# Fitting a nanobody to a DUF1858 protein

An arginine stands on a helix of the target, a bacterial DUF1858 domain-containing protein, with an isoleucine beside it and an aspartate one turn away.

Target sequence: MKSSRLSPQMSVADVLERWPELIPTFLEHRMACVGCSMAAFETLQDAARIYGIHPVRFLEELEAHLPPEEPSGG

Starting nanobody (VHH): QVQLQESGGGLVQAGGSLRLSCAASGSTSGLYRYGWYRQAPGKQRELVAVIRGDRTGYADSVKGRFTISRDNAKNTVYLQMDSLRPEDTAVYYCNAIDDSEYGHAYWGQGTQVTVSS

Backbone model:
């Protein structure tokens, strides 16, 4: 079983900087933390909890929208 | 297990000030992140200010006019709102989350702020 590229403790800001492809998913959930300086305060887990989404399901949803893995991640 | 109660809303003229309070009661020791949100009729709820430990953050639309603070002895979070504008009119909600494995987000019932010109 392969490791997830996302963890609950990652900040929303870092995740969206790395994978801008995930922005629409946050907007679909109407998450207020997108596109402002407060994204650095919020973790993926916090965002899920605030909006009533199970953190595991939210991470799974985000992972499904990640671009294909690079052959070399180093 | 946590109840949040907002107070301090009301009617104020543009340029005026209000201070909102959010008193937390119950099992408050696990609460680590507090936020103020607002929602105007027909609009999505937006994050206005956040406090996490001693770090604070603000939406660009309120930066320099609003200040979030916390009094740990009173388990109360405040939003000082200065230089109010009609576009600040909304129901303001306090929110907090705890750090347990099944952590919950807690919301107050909201307090109305109406800014008239």
């Amino acid at each position: 079983m392969k490791s997830s590229r996302l963890s609950p403790q990652m900040s929303v800001a870092d995740v969206l900087e790395r994978w801008p492809e995930l922005i629409p998913t946050f907007l679909e959930h109407r998450m207020a933390c997108v596109g402002c300086s407060m994204a650095a305060f919020e973790t993926l887990q916090d965002a899920a909890r605030i909006y009533g989404i199970h953190p595991v399901r939210f991470l799974e949803e985000l992972e499904a929208h990640l671009p294909p893995e690079e052959p070399s991640g180093g | 297990q946590v109840q949040l109660q907002e107070s301090g809303g009301g009617l104020v003229q543009a340029g005026g000030s209000l201070r909102l309070s959010c008193a937390a009661s119950g099992s408050t020791s696990g609460l680590y992140r507090y936020g103020w949100y607002r929602q105007a009729p027909g609009k999505q709820r937006e994050l206005v200010a956040v406090i996490r430990g001693d770090r604070t953050g603000y939406a660009d639309s309120v930066k320099g006019r609003f200040t979030i603070s916390r009094d740990n002895a009173k388990n109360t979070v405040y939003l000082q709102m200065d230089s109010l504008r009609p576009e600040d009119t909304a129901v303001y909600y306090c929110n907090a989350i705890d750090d347990s494995e099944y952590g919950h987000a807690y919301w107050g019932q909201g307090t109305q702020v109406t800014v008239s010109s």

Every structure and binding outcome here comes from computer prediction, and none has been measured. Numbering is sequential along each chain, not by an antibody scheme, and residues belong to the binder unless marked as the target's.

At the start, Y32 in CDR1 hydrogen-bonds to target D46, and R33 forms a salt bridge with target E42. CDR2 and framework L47 cover target M38 and F41, while CDR3 and framework W107 gather around target I50. Each round mutates the reference, the best design so far.

## CDR3 and CDR2

What does D99N do in CDR3?

Prediction: Binding is essentially unchanged, and the starting design remains the reference. Neither aspartate nor asparagine keeps a steady contact with the target, so this charge seems to matter little.

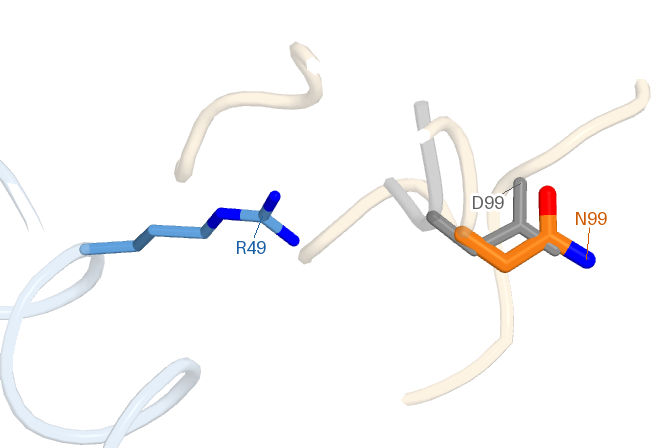
D99N is shown with target R49, the old side chain in gray, the new one in orange and the target in blue. Throughout, dashed lines are the polar contacts of just the one model drawn; a bond that most other predictions lack is treated as absent in the text.

How does R52G in CDR2 fare with S100Q in CDR3?

Prediction: The pair is expected to hurt and is dropped. R52 normally forms a salt bridge with target D46 and a hydrogen bond to the backbone of target F41, while S100 only grazes target R49. The variant cannot be placed reliably. Losing the arginine is the likelier cause, though it is not tested alone.

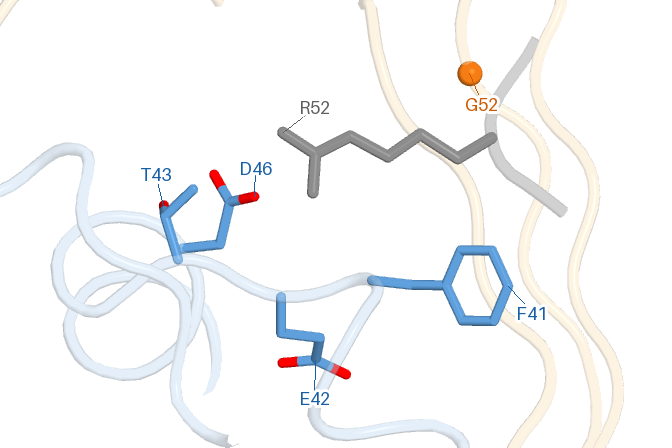
R52G is shown with target F41, E42, T43 and D46.

What if CDR3 takes two glutamates, S100E and G103E?

Prediction: Modelled binding stays about level, and the reference stands. Both original residues only brush target R49. Acids might suit that arginine, but the variant's position is too uncertain to show any pairing.

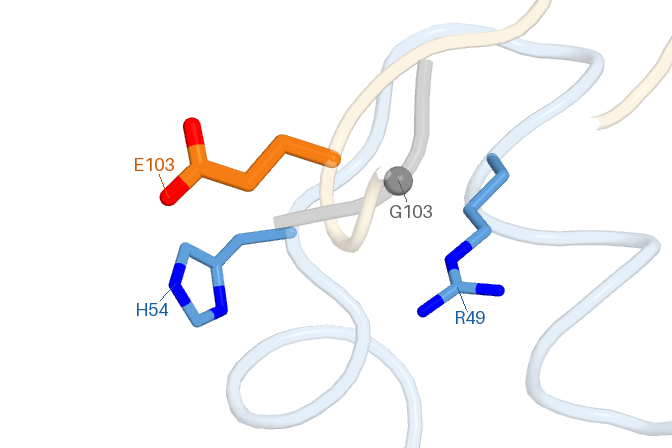
G103E is laid onto the earlier design's pose, with target R49 and H54.

And if G103E comes with I97L, also in CDR3?

Prediction: The modelled interface improves, and both mutations are carried forward. L97 keeps the isoleucine's contacts with target D46 and I50 and also reaches target R49, perhaps because it branches farther from the backbone. E103 lies against target H54 and hydrogen-bonds to it, which glycine does not. Either mutation could supply the gain.

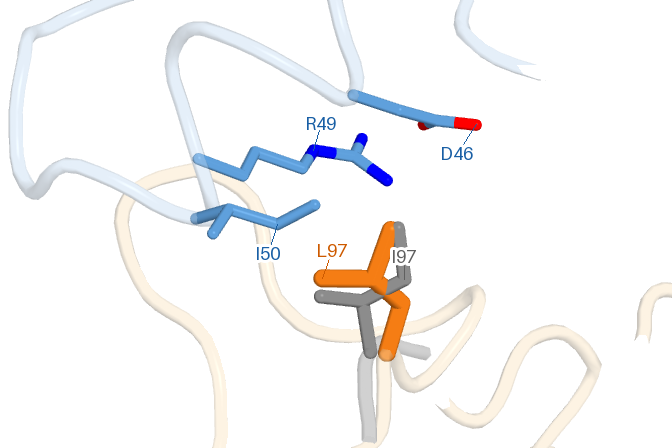
I97L is shown with target D46, R49 and I50.

What follows from G57M in CDR2 and A105P in CDR3?

Prediction: The variant is a poorer predicted binder and is set aside. In the reference, G57 skims target M38 and F41, while A105 rests on target I50 and shares a backbone-to-backbone hydrogen bond with target R49. Proline lacks an amide hydrogen and could disrupt that bond, or methionine could crowd CDR2. No dependable structure emerges to settle it.

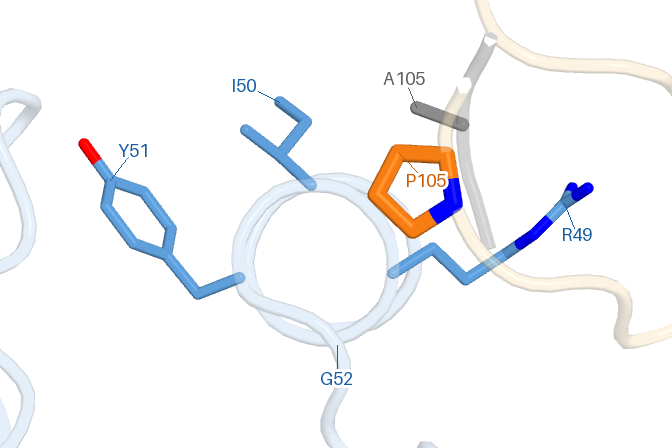
A105P is shown with target R49, I50, Y51 and G52.

What does H104Y do on its own in CDR3?

Prediction: Binding is improved in the model, and Y104 joins the reference. Histidine makes only glancing contact with target R49, whereas tyrosine settles against target G52 and I53. The larger ring probably covers surface that histidine leaves open.

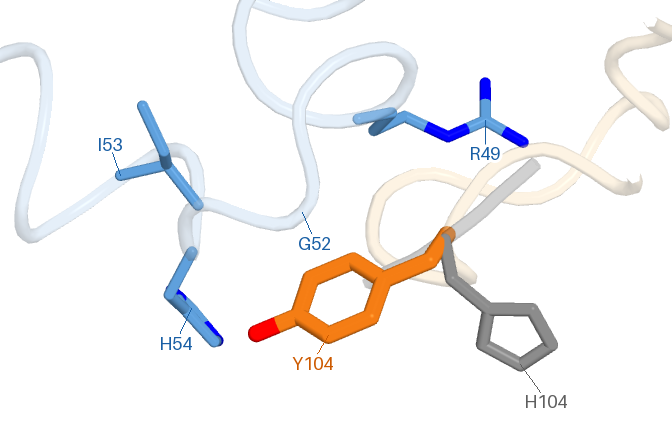
H104Y is shown with target R49, G52, I53 and H54.

## Around target M38 and R49

How does the design respond to Y58V in CDR2?

Prediction: Expected binding hardly moves, so the reference keeps its tyrosine. Both side chains sit at the fringe of target M38 and S37, where the ring apparently adds little.

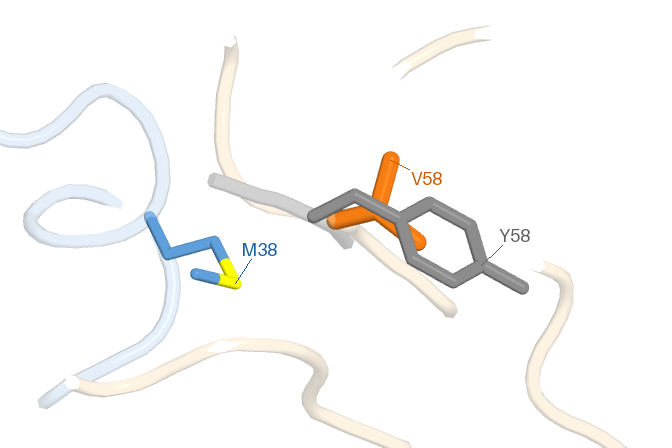
Y58V is shown with target M38.

What about G53S in CDR2 with the CDR3 reversion E103G?

Prediction: The modelled interface deteriorates sharply, and neither mutation is kept. Position 53 has no lasting target contact either way. In this reference, the backbone of E103 hydrogen-bonds to target R49, which G103 scarcely meets. D98 and S100 also lose their bonds to that arginine, and Y102 leaves target P55, although Y32 gains a hydrogen bond to target R49. A flexible glycine may unsettle CDR3, but G53S could contribute.

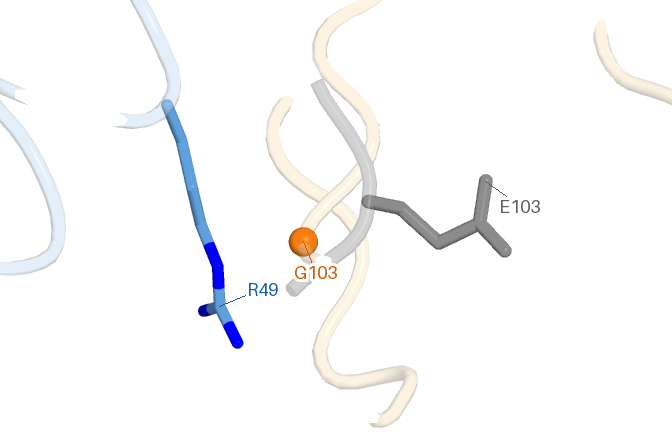
E103G is shown with target R49.

Where do Y58L in CDR2 and Y102F in CDR3 lead?

Prediction: Computed binding is much the same, and the reference holds. L58 stays marginal to target S37 and M38. F102 covers target H54, P55 and V56 just as tyrosine does, suggesting that the hydroxyl is dispensable.

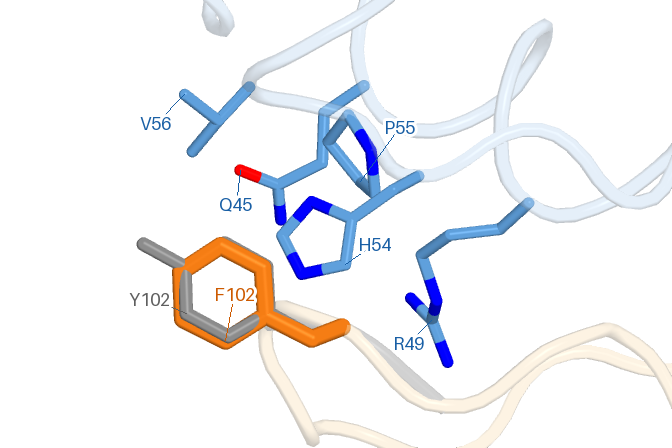
Y102F is shown with target H54, P55 and V56 among its neighbours.

What happens with two aromatics, G57W in CDR2 and A105F in CDR3?

Prediction: Together they are expected to hurt badly, and both are discarded. Large rings replace a glycine at the edge of target M38 and F41 and an alanine held against target R49 and I50. Crowding is plausible, but the variant has no trustworthy placement in which to check it.

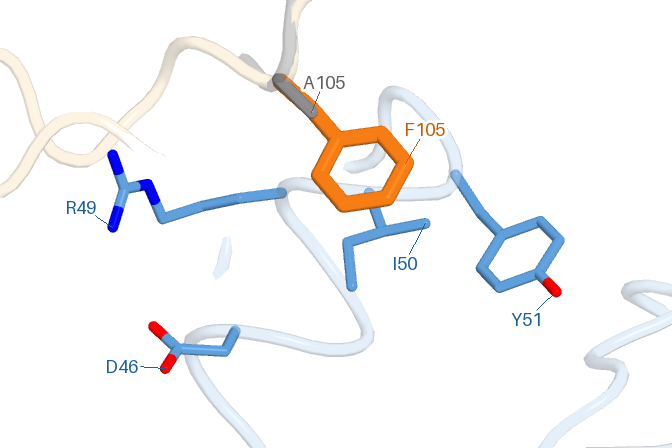
A105F is laid onto the earlier design's pose, with target D46, R49, I50 and Y51.

## CDR1 and CDR3 along the target's helices

What comes of R33W in CDR1 together with Y58V in CDR2?

Prediction: This is a better predicted binder and becomes the reference. Position 33 trades its salt bridge with target E42 for packing across target F41, E42 and I50, while V58 remains peripheral. Elsewhere, Y32 gains a hydrogen bond to target R49, S100 loses one, and Y102 leaves target V56. Since Y58V alone is neutral, the tryptophan probably earns the credit, its broad ring suiting this partly hydrophobic patch.

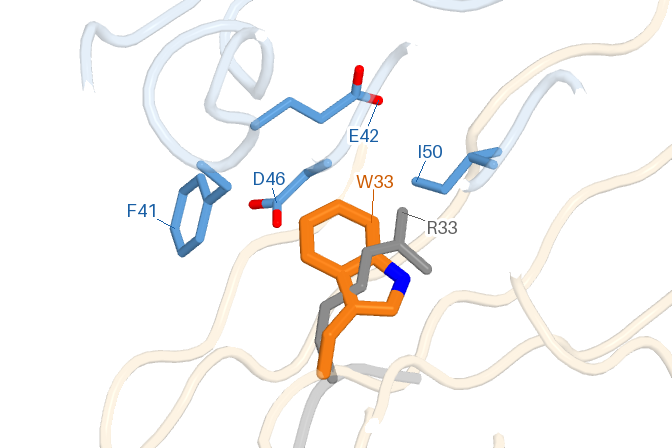
R33W is shown with target F41, E42, D46 and I50.

What if two CDR3 acids are replaced, through D98L and E101P?

Prediction: The pair is expected to help, and both mutations stay. L98 gives up the salt bridge to target R49 but retains the backbone hydrogen bond. E101 only skirts target Q45, R49 and P55, and P101 has no stable contact. Meanwhile Y32 gains packing against target D46, and Y104 against target R49. Proline may stiffen the loop favorably, though the two mutations are not separated.

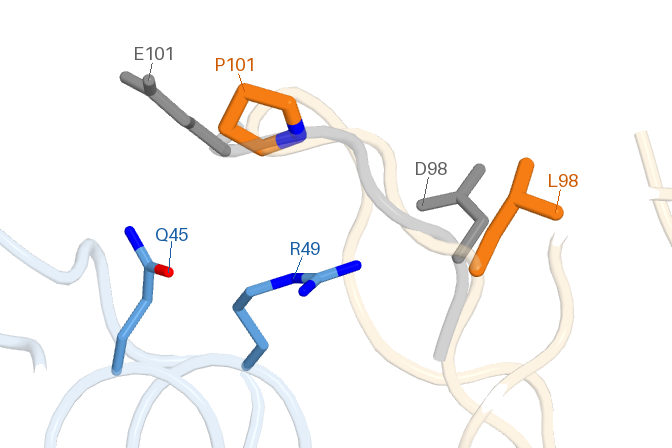
E101P and D98L are shown with target Q45 and R49.

How do L97Y and E103D play out in CDR3?

Prediction: Modelled binding is greatly reduced, so the reference is retained. L97 nestles among target D46, R49 and I50, where tyrosine may be too large. The shorter aspartate might also disturb the backbone bond from position 103 to target R49. Both ideas are tentative, because the variant finds no reliable position.

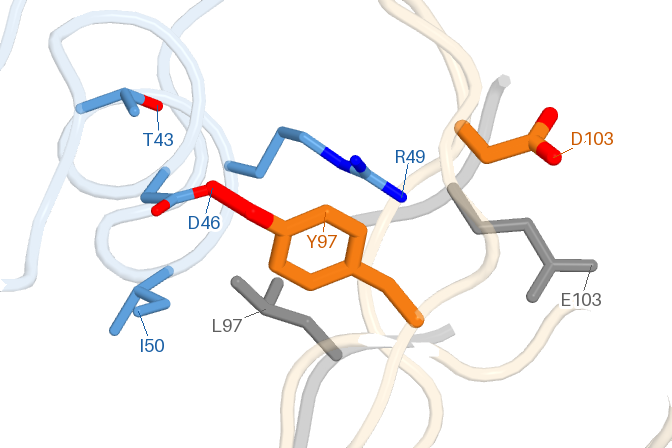
L97Y and E103D are shown with target T43, D46, R49 and I50.

## The flanks, near target G52 and F41

What is the effect of G57R in CDR2 with Y104Q in CDR3?

Prediction: The result is a far poorer predicted binder and is not kept. R57 adds packing against target S37, M38 and F41 and a hydrogen bond to the backbone of target S37. However, Q104 retains only target G52, losing the tyrosine's contacts with target R49 and I53. Packing also disappears between Y32 and target D46 and between L47 and target C33. The missing ring may be responsible, or the arginine may shift the binder.

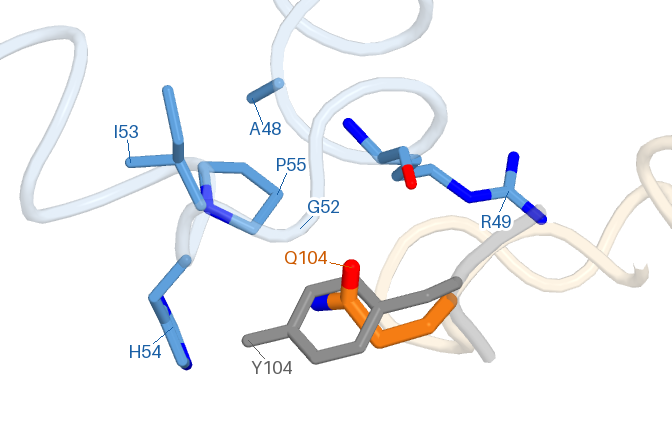
Y104Q is shown with target R49, G52 and I53 among its neighbours.

How does CDR3 respond to S100W and E103W?

Prediction: Expected binding falls steeply, and both are rejected. Each position loses its backbone hydrogen bond to target R49. W100 finds no steady partner, while W103 spreads over target G52, I53, H54 and P55. Y104 loses its hold on target R49, G52 and I53, so the new ring appears to displace its neighbour.

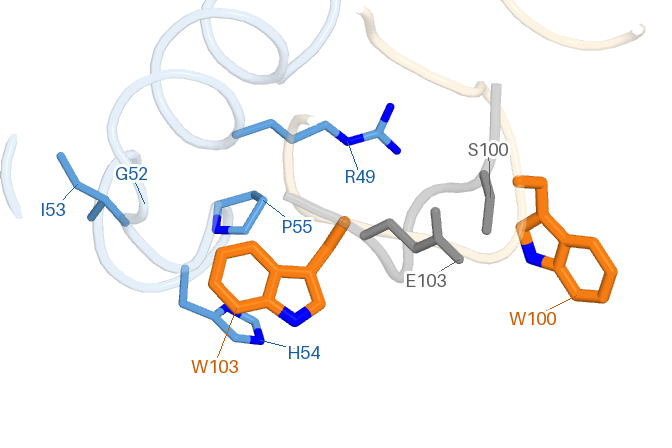
E103W and S100W are shown with target R49, G52, I53, H54 and P55.

What do V50I and V58H do in CDR2?

Prediction: The modelled interface deteriorates markedly, and both valines stay. Binder I50 still lies against target M38 and F41, and H58 remains at the margin of target S37 and M38. These local contacts do not explain the drop. Y32 loses packing against target D46 and R52 against target F41, which may reflect a wider shift.

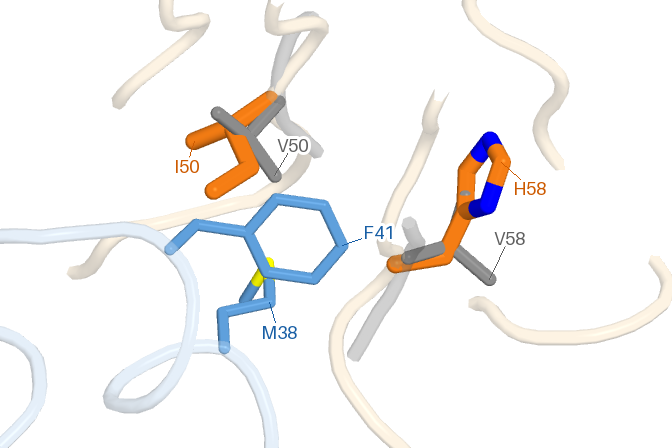
V50I and V58H are shown with target M38 and F41.

What does T56I do in CDR2?

Prediction: Computed binding is reduced, and threonine is retained. Either residue only grazes target F41, so the contacts offer no explanation.

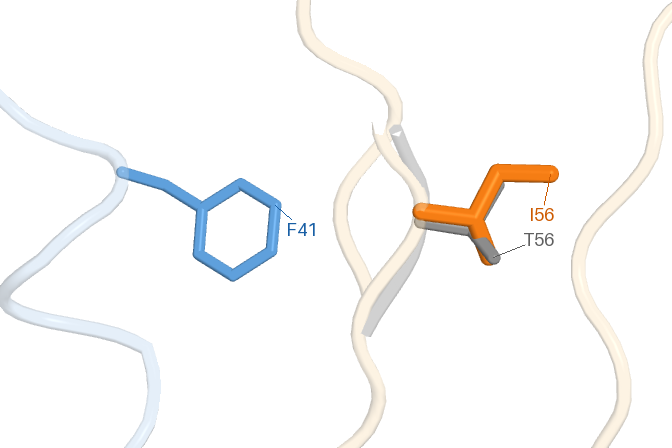
T56I is shown with target F41.

## The whole interface

The best design carries R33W, Y58V, I97L, D98L, E101P, G103E and H104Y, and is a far better predicted binder than the start, with a confidently modelled interface.

Final sequence: QVQLQESGGGLVQAGGSLRLSCAASGSTSGLYWYGWYRQAPGKQRELVAVIRGDRTGVADSVKGRFTISRDNAKNTVYLQMDSLRPEDTAVYYCNALLDSPYEYAYWGQGTQVTVSS

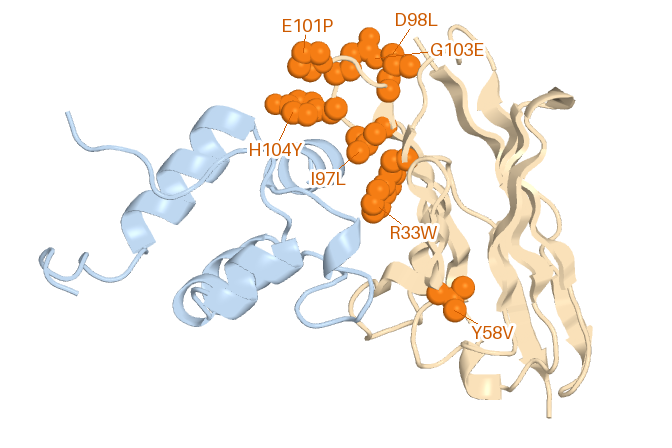
The final complex has the target in pale blue and the binder in pale orange, with side chains that differ from the start as orange spheres.

The predictions favor a CDR3 that holds target R49 through backbone hydrogen bonds from positions 98, 100, 103 and 105, with no need for a salt bridge from 98. Around these bonds, the best-supported choices are aromatic: tyrosine at 104 against target R49, G52 and I53, and CDR1 tryptophan at 33 across target F41, E42 and I50. Leucine at 97, glutamate at 103 and a small alanine at 105 are also favored, on the evidence of paired mutations.

The favored design meets target D46 with polar partners, Y32 and R52, and covers target M38, F41 and I50 with hydrophobic L47, V50 and W107. Position 58 accepts tyrosine, valine or leucine, and 102 accepts phenylalanine.

The predictions argue against isoleucine at 56 and against the tested pairs that strip R52, shorten 103, remove the ring at 104, put large rings at 97, 100 or 103, enlarge both 57 and 105, or combine V50I with V58H. New contacts are not expected to help when they come at the expense of the hold on target R49.